# Substitutions in a nanobody directed at an antibiotic biosynthesis monooxygenase

The site on this antibiotic biosynthesis monooxygenase, from a Hydrogenedentes bacterium, poses a mixed chemical problem. Nonpolar side chains lie among charged ones, and a strand offers backbone groups for hydrogen bonding. A binder has to cover the nonpolar surface without leaving buried polar groups unpaired. All structures and binding effects described here are computed, and none is measured.

Target sequence: MISVIAKIPLQEGKADEFTEAFKEVAKGVATEEGNFLYSLNFSKKEPDLAVIMERYQDKEALGVHSESDHYKAFGPRIKDLVAGPPEVVIMKEIIVA

Starting nanobody sequence: QVQLVESGGGLVQAGGSLRLSCAASGRISRDWTIGWFRQAPGKERESVAAILLVLGYIHYADSVKGRFTISRDNSKNTVYLQMNSLKPEDTAVYYCAALESGFRTKPEDYDYWGQGTQVTVSS

Numbering is sequential along each chain and follows no antibody scheme. Of the nanobody's binding loops, CDR1 initially meets target Lys59 and Glu67, CDR2 reaches the helical residues Leu62, Ser66 and Tyr71, and both CDR2 and CDR3 touch the stretch from Pro85 to Ile90. Every substitution is made in the binder, on the best design so far.

## 1. Positions 54, 55 and 57

With valine 54 to serine, leucine 55 to valine and tyrosine 57 to aspartate, the predicted interaction suffers greatly. The original side chains cover target Leu62, Pro86 and Val88, whereas the variant cannot be placed reliably. Loss of nonpolar surface is a plausible cause, and the starting design is kept.

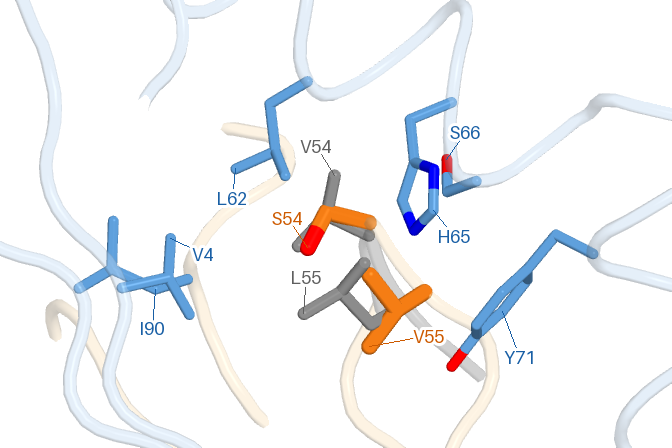
Leucine 55 to valine and valine 54 to serine near target Leu62, Ser66 and Tyr71, with old side chains gray, new ones orange and target residues blue. Dashes in these pictures mark polar contacts in a single prediction; a bond that most other predictions lack is treated as absent in the text.

## 2. Positions 54 and 103

The variant with valine 54 to leucine and phenylalanine 103 to arginine has much lower predicted affinity. Binder Phe103 lies against target Pro86 and Val88, an unpromising place for a charge. No dependable complex emerges, however, and the two effects cannot be separated.

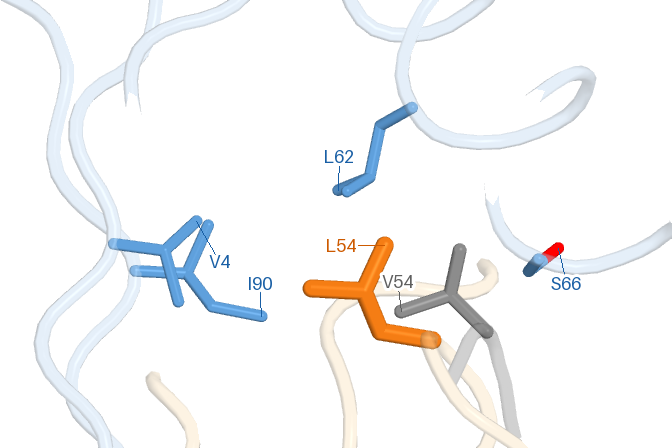
Valine 54 to leucine, laid onto the earlier pose, near target Leu62 and Ser66.

## 3. Positions 29, 52 and 103

Introduced together, serine 29 to valine, leucine 52 to phenylalanine and phenylalanine 103 to tryptophan severely compromise predicted affinity. Valine cannot make the serine's hydrogen bond to target Lys59, and the larger rings may crowd target Ile90 and Val88. The variant's position is too uncertain to confirm this.

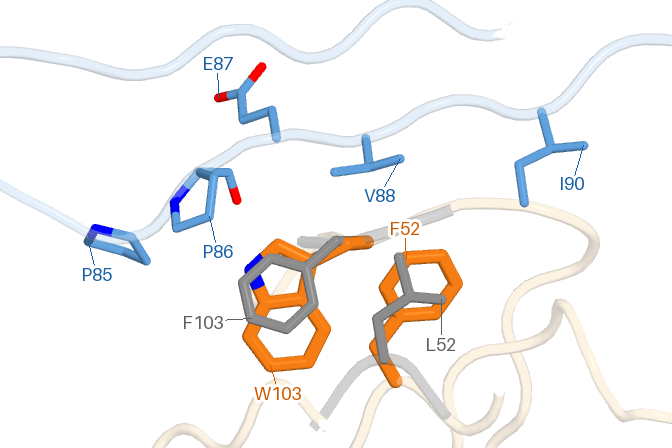
Phenylalanine 103 to tryptophan and leucine 52 to phenylalanine beside target Pro85 through Val88 and Ile90.

## 4. Positions 102 and 103

In this binder, glycine 102 to arginine with phenylalanine 103 to tyrosine sharply reduces predicted binding. The glycine only grazes target Val88. Both substitutions bring polar groups toward a largely nonpolar stretch, and no clear binding mode results.

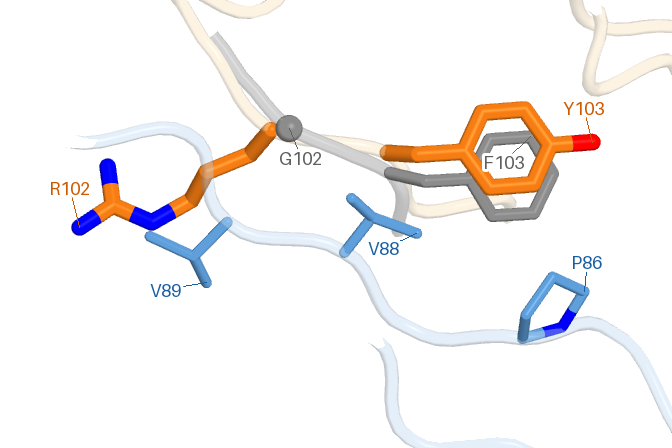
Phenylalanine 103 to tyrosine and glycine 102 to arginine near target Pro86, Val88 and Val89.

## 5. Positions 30, 57 and 102

The combination of arginine 30 to lysine, tyrosine 57 to lysine and glycine 102 to arginine is predicted to be strongly destabilizing for binding. Lysine could in principle keep the arginine's salt bridge to target Glu67, but the other substitutions put charge near target Pro86 and Val88. The new contacts remain undetermined.

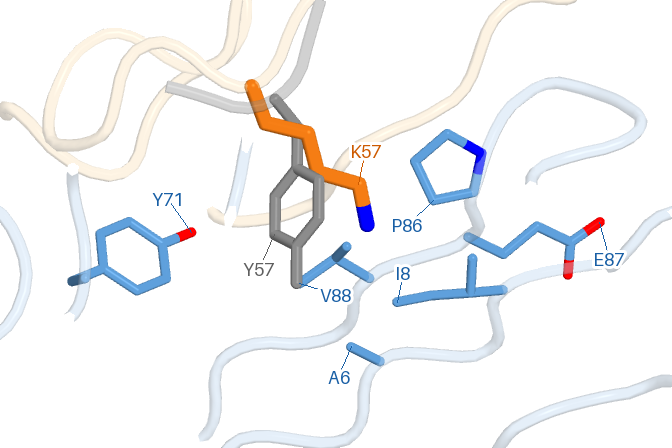
Tyrosine 57 to lysine, laid onto the earlier pose, near target Tyr71, Pro86 and Val88.

## 6. Position 103

With phenylalanine 103 to tyrosine alone, the predicted interaction suffers greatly. The phenylalanine covers target Pro86 and Val88 while its backbone hydrogen-bonds to that of Val88. One added hydroxyl leaves the complex uncertain, perhaps because it lacks room or a partner. This substitution could by itself account for variant 4.

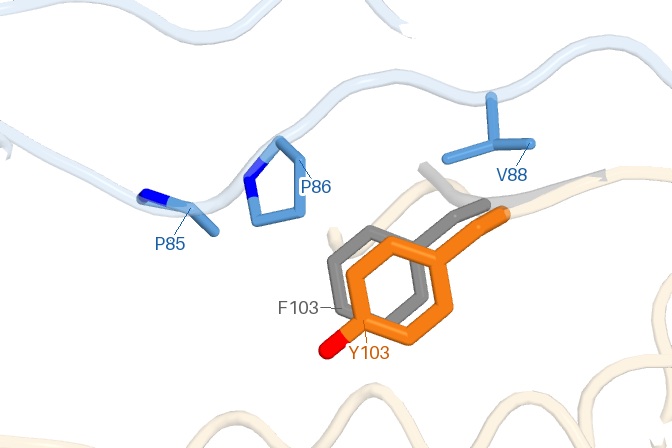
Phenylalanine 103 to tyrosine beside target Pro85, Pro86 and Val88.

## 7. Positions 55 and 104

For leucine 55 to isoleucine with arginine 104 to serine, predicted affinity is far lower. Isoleucine branches nearer the backbone and may fit target Leu62 differently. Serine is probably too short to replace the arginine along target Glu87 and the Val88 backbone. Without a trustworthy model, neither explanation is established.

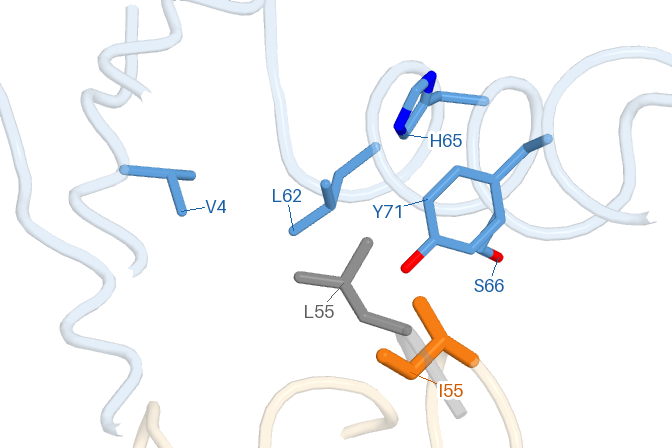
Leucine 55 to isoleucine near target Val4, Leu62 and Tyr71.

## 8. Positions 29, 55 and 104

Serine 29 to glutamine, leucine 55 to valine and arginine 104 to glutamate give a badly compromised predicted affinity. The variant has no well-defined placement. It lengthens a partner of target Lys59, shortens the side chain at target Leu62 and sets a negative charge beside target Glu87, where repulsion is plausible.

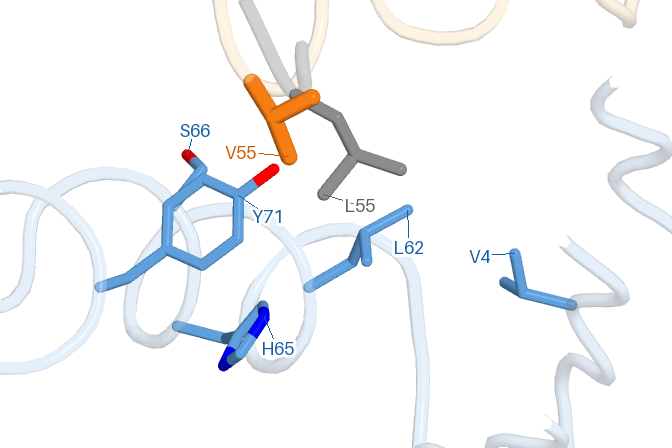
Leucine 55 to valine, laid onto the earlier pose, near target Leu62 and Tyr71.

## 9. Position 31

Aspartate 31 to tyrosine greatly reduces predicted binding. The aspartate forms a salt bridge with target Lys59 and touches target Ile90, while the variant finds no settled arrangement. The lost charge, the added bulk or both may be responsible. The starting design remains the best design so far.

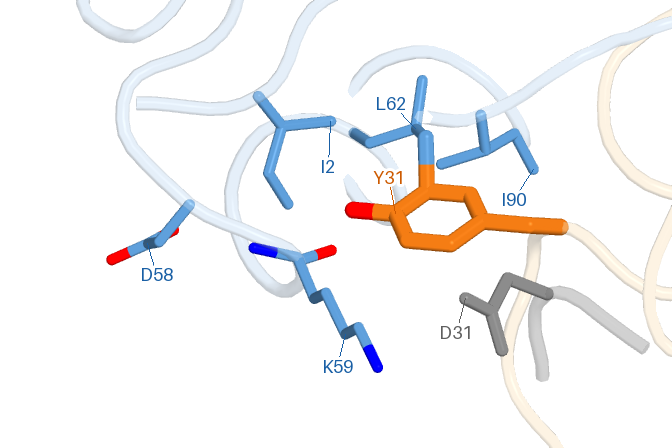
Aspartate 31 to tyrosine near target Lys59, Leu62 and Ile90.

## 10. Position 30

Arginine 30 to leucine is predicted to stabilize binding, and it is carried forward. The salt bridge to target Glu67 disappears, and the leucine only brushes target Lys59 and Leu62, which does not explain the gain.

Adjustments elsewhere may matter more. Binder Ser101 gains a hydrogen bond to the target Ile90 backbone. Binder Leu55 settles against target Tyr71 and takes over the bond to target Ser66 from Val54, although binder Thr105 leaves target Pro85.

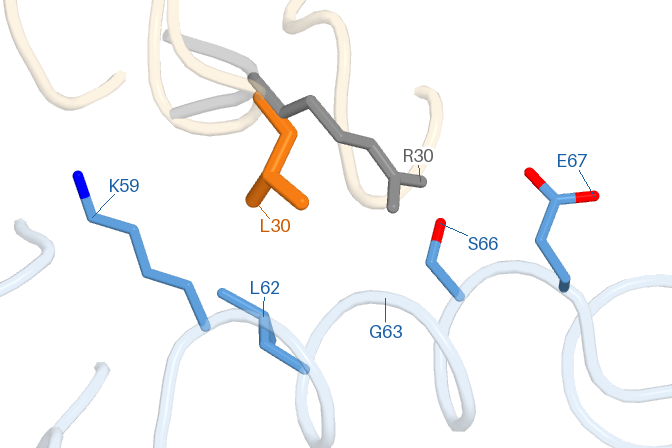
Arginine 30 to leucine near target Lys59, Leu62 and Glu67.

## 11. Positions 101 and 102

With serine 101 to leucine and glycine 102 to tyrosine, the predicted interaction benefits, and both are retained. Where the serine hydrogen-bonded to the target Ile90 backbone, the leucine pairs with it backbone to backbone and adds side-chain contact. The tyrosine covers target Val89, which the glycine did not reach.

This fuller engagement of the strand apparently outweighs the lost contacts of binder Ser29 with target Lys59 and binder Asp31 with target Ile90. The bond to target Ser66 returns to binder Val54. Neither substitution can be credited separately.

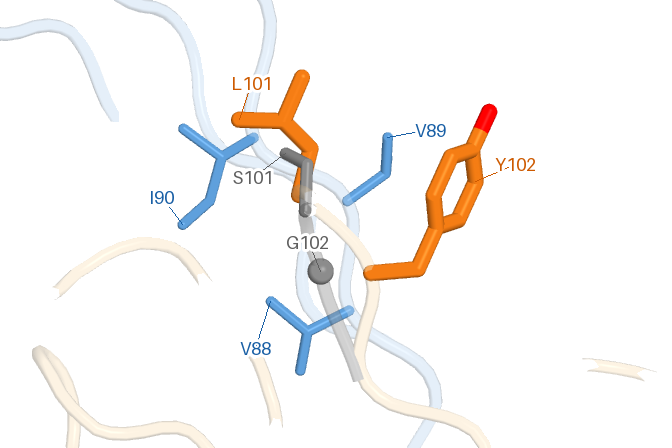
Serine 101 to leucine and glycine 102 to tyrosine along target Val88, Val89 and Ile90.

## 12. Position 55

The leucine 55 to tyrosine variant has lower predicted affinity than the best design so far and is set aside. The tyrosine keeps the links to target Leu62 and Tyr71, reaches target Val4 and hydrogen-bonds to target Glu54. CDR1 also gains contacts. However, binder Leu52 leaves target Ile90 and binder Arg104 leaves target Glu87, suggesting that the ring is accommodated at some cost along the strand.

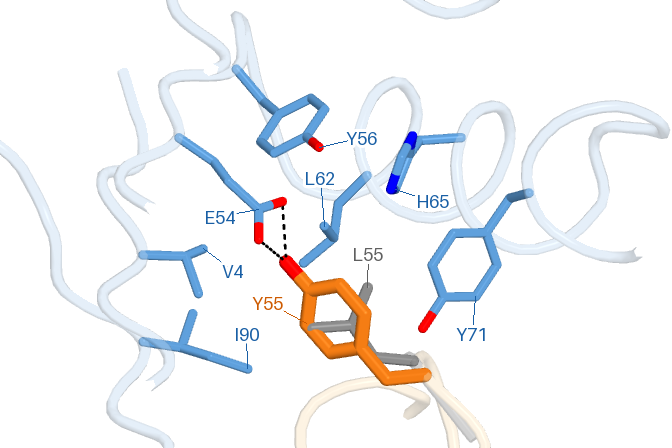
Leucine 55 to tyrosine among target Val4, Glu54, Leu62 and Tyr71.

## 13. Position 103

Introduced alone, phenylalanine 103 to leucine compromises predicted affinity and is not kept. The leucine preserves the contacts with target Pro86 and Val88, including the backbone bond. Binder Tyr57 gains target Ala6 and Ile8, but binder Arg104 loses target Glu87. Given the tyrosine result, this position seems to prefer a flat, wholly nonpolar ring.

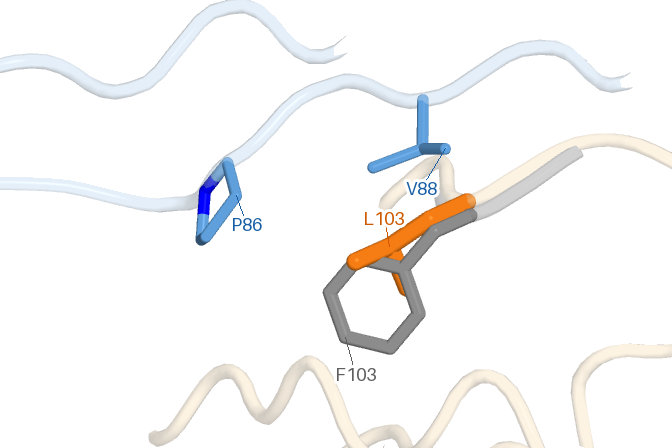
Phenylalanine 103 to leucine against target Pro86 and Val88.

## 14. Positions 52 and 102

Leucine 52 to alanine with tyrosine 102 to serine strongly reduces predicted binding. The leucine rests on target Val88 and Ile90, but the alanine holds no lasting contact, and the serine merely skims target Val89 and Val88. Binder Leu55 picks up Ile90, which seems insufficient to offset uncovering the strand.

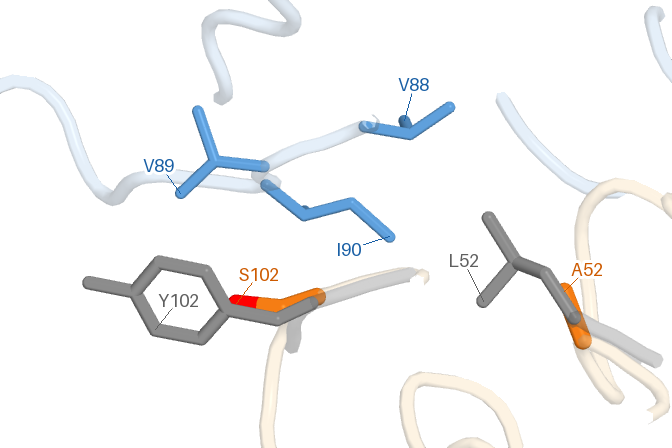
Tyrosine 102 to serine and leucine 52 to alanine near target Val88, Val89 and Ile90.

## 15. Positions 54, 55 and 57

The combination of valine 54 to isoleucine, leucine 55 to tyrosine and tyrosine 57 to leucine is predicted to stabilize binding and becomes the best design so far. The isoleucine adds target Lys59 to the valine's contacts with Leu62 and Ser66. Binder Tyr55 again reaches target Val4 and Glu54, and now also meets Val88, which binder residues 52 and 57 relinquish. Binder Leu57 stays on target Pro86.

Since Tyr55 alone is unfavorable in variant 12, its value appears to depend on its neighbors.

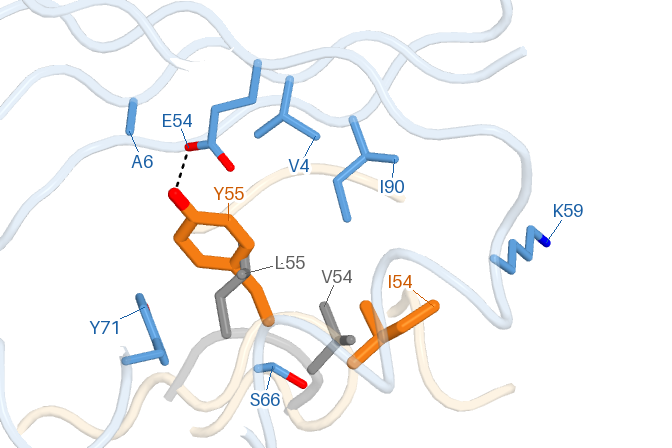
Leucine 55 to tyrosine and valine 54 to isoleucine near target Val4, Glu54, Lys59 and Ser66.

## 16. Positions 101, 102 and 103

With leucine 101 to alanine, tyrosine 102 to arginine and phenylalanine 103 to leucine, the predicted interaction suffers severely. The original residues cover target Ile90, Val89, Val88 and Pro86, and the variant cannot be docked with confidence. The backbone bonds remain chemically possible, so they probably need support from nonpolar side chains.

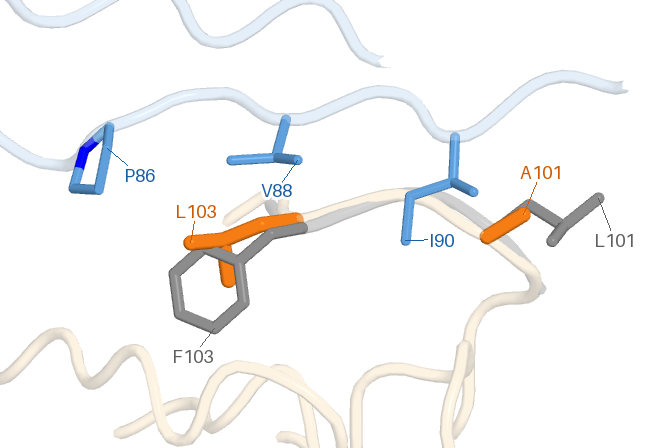
Leucine 101 to alanine and phenylalanine 103 to leucine near target Pro86, Val88 and Ile90.

## 17. Positions 55 and 105

For tyrosine 55 to arginine with threonine 105 to arginine, predicted affinity is much lower. Binder Arg105 keeps the contact with target Pro85. Binder Arg55 forms a salt bridge with target Glu54 but gives up Val4, Leu62, Val88 and the bond to Tyr71. The charge pair probably cannot repay that loss, although position 105 may also contribute.

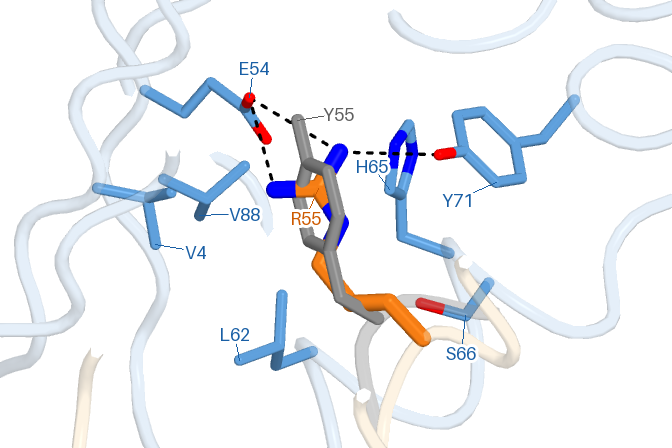
Tyrosine 55 to arginine among target Val4, Glu54, Leu62 and Val88.

## 18. Position 57

Restored on its own, leucine 57 to tyrosine heavily compromises predicted affinity. The tyrosine extends from target Pro86 to Val88, and binder Leu52 also regains Val88. Binder Tyr55 trades Val88 for contact with target Tyr71, while binder Ile54 shifts from target Lys59 to Gly63. The two tyrosines may compete for space, which would also fit variant 12. Leu57 is kept.

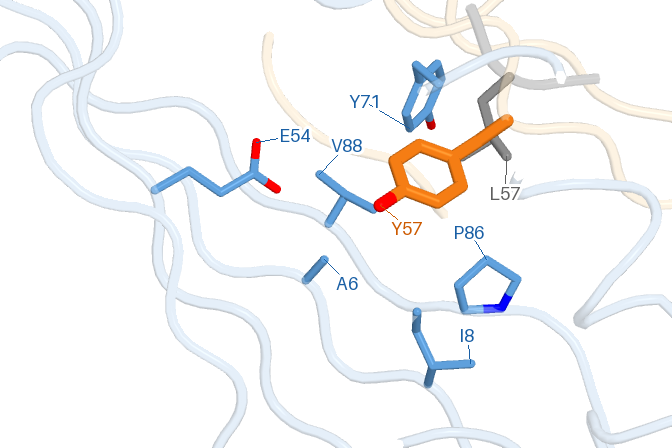
Leucine 57 to tyrosine near target Tyr71, Pro86 and Val88.

## 19. Positions 31, 54 and 101

Aspartate 31 to serine, isoleucine 54 to threonine and leucine 101 to asparagine greatly reduce predicted binding and are not adopted. The serine touches target Ile90 but forfeits the salt bridge to Lys59. The threonine hydrogen-bonds to target Ser66 but no longer covers Lys59 or Leu62, while the asparagine keeps the leucine's contacts with Ile90. Binder Tyr55 also loses target Val88 and its backbone bond to Tyr71, suggesting a wider disturbance of CDR2.

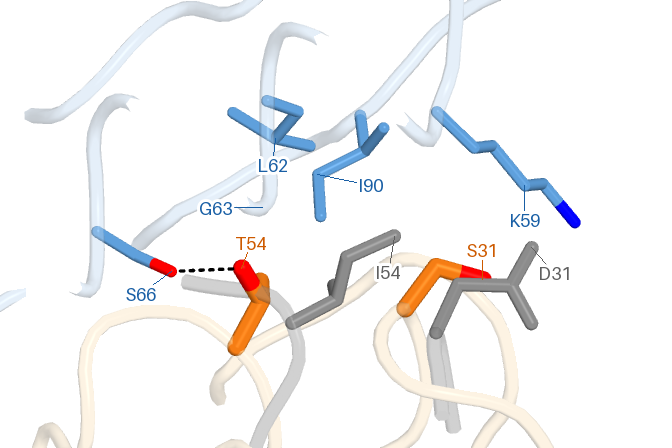
Isoleucine 54 to threonine and aspartate 31 to serine near target Lys59, Leu62, Ser66 and Ile90.

## The final design and what the target favors

The best design overall is variant 15, which differs from the start by Leu30, Ile54, Tyr55, Leu57, Leu101 and Tyr102. It is predicted to bind far better than the starting nanobody, and its interface is modelled with confidence.

Final sequence: QVQLVESGGGLVQAGGSLRLSCAASGRISLDWTIGWFRQAPGKERESVAAILLIYGLIHYADSVKGRFTISRDNSKNTVYLQMNSLKPEDTAVYYCAALELYFRTKPEDYDYWGQGTQVTVSS

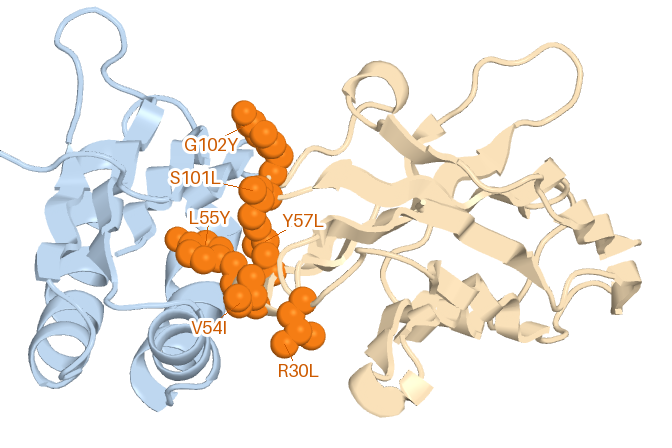
The whole final complex, with the target pale blue, the binder pale orange and the side chains that differ from the start as orange spheres.

Along the target strand, the predictions favor backbone pairing supported by large, mostly nonpolar side chains. Binder Leu101 engages target Ile90, Tyr102 covers Val89, and Phe103, preferred to both tyrosine and leucine, lies on Pro86 and Val88. Binder Arg104 accompanies target Glu87, and binder His59 and Thr105 rest on target Pro85.

In CDR2, they favor a matched set: isoleucine at 54 against target Lys59 and Leu62, tyrosine at 55 spanning target Val4, Leu62 and Val88 while hydrogen-bonding to Glu54, and leucine at 57 on target Pro86. In CDR1, they favor keeping aspartate at 31 opposite target Lys59, with leucine in place of arginine at 30.

They disfavor tyrosines at both 55 and 57 and, on the evidence of combined substitutions, small or charged residues over the nonpolar patches. An added contact or salt bridge does not ensure better predicted binding, so each side chain is best judged together with its neighbors.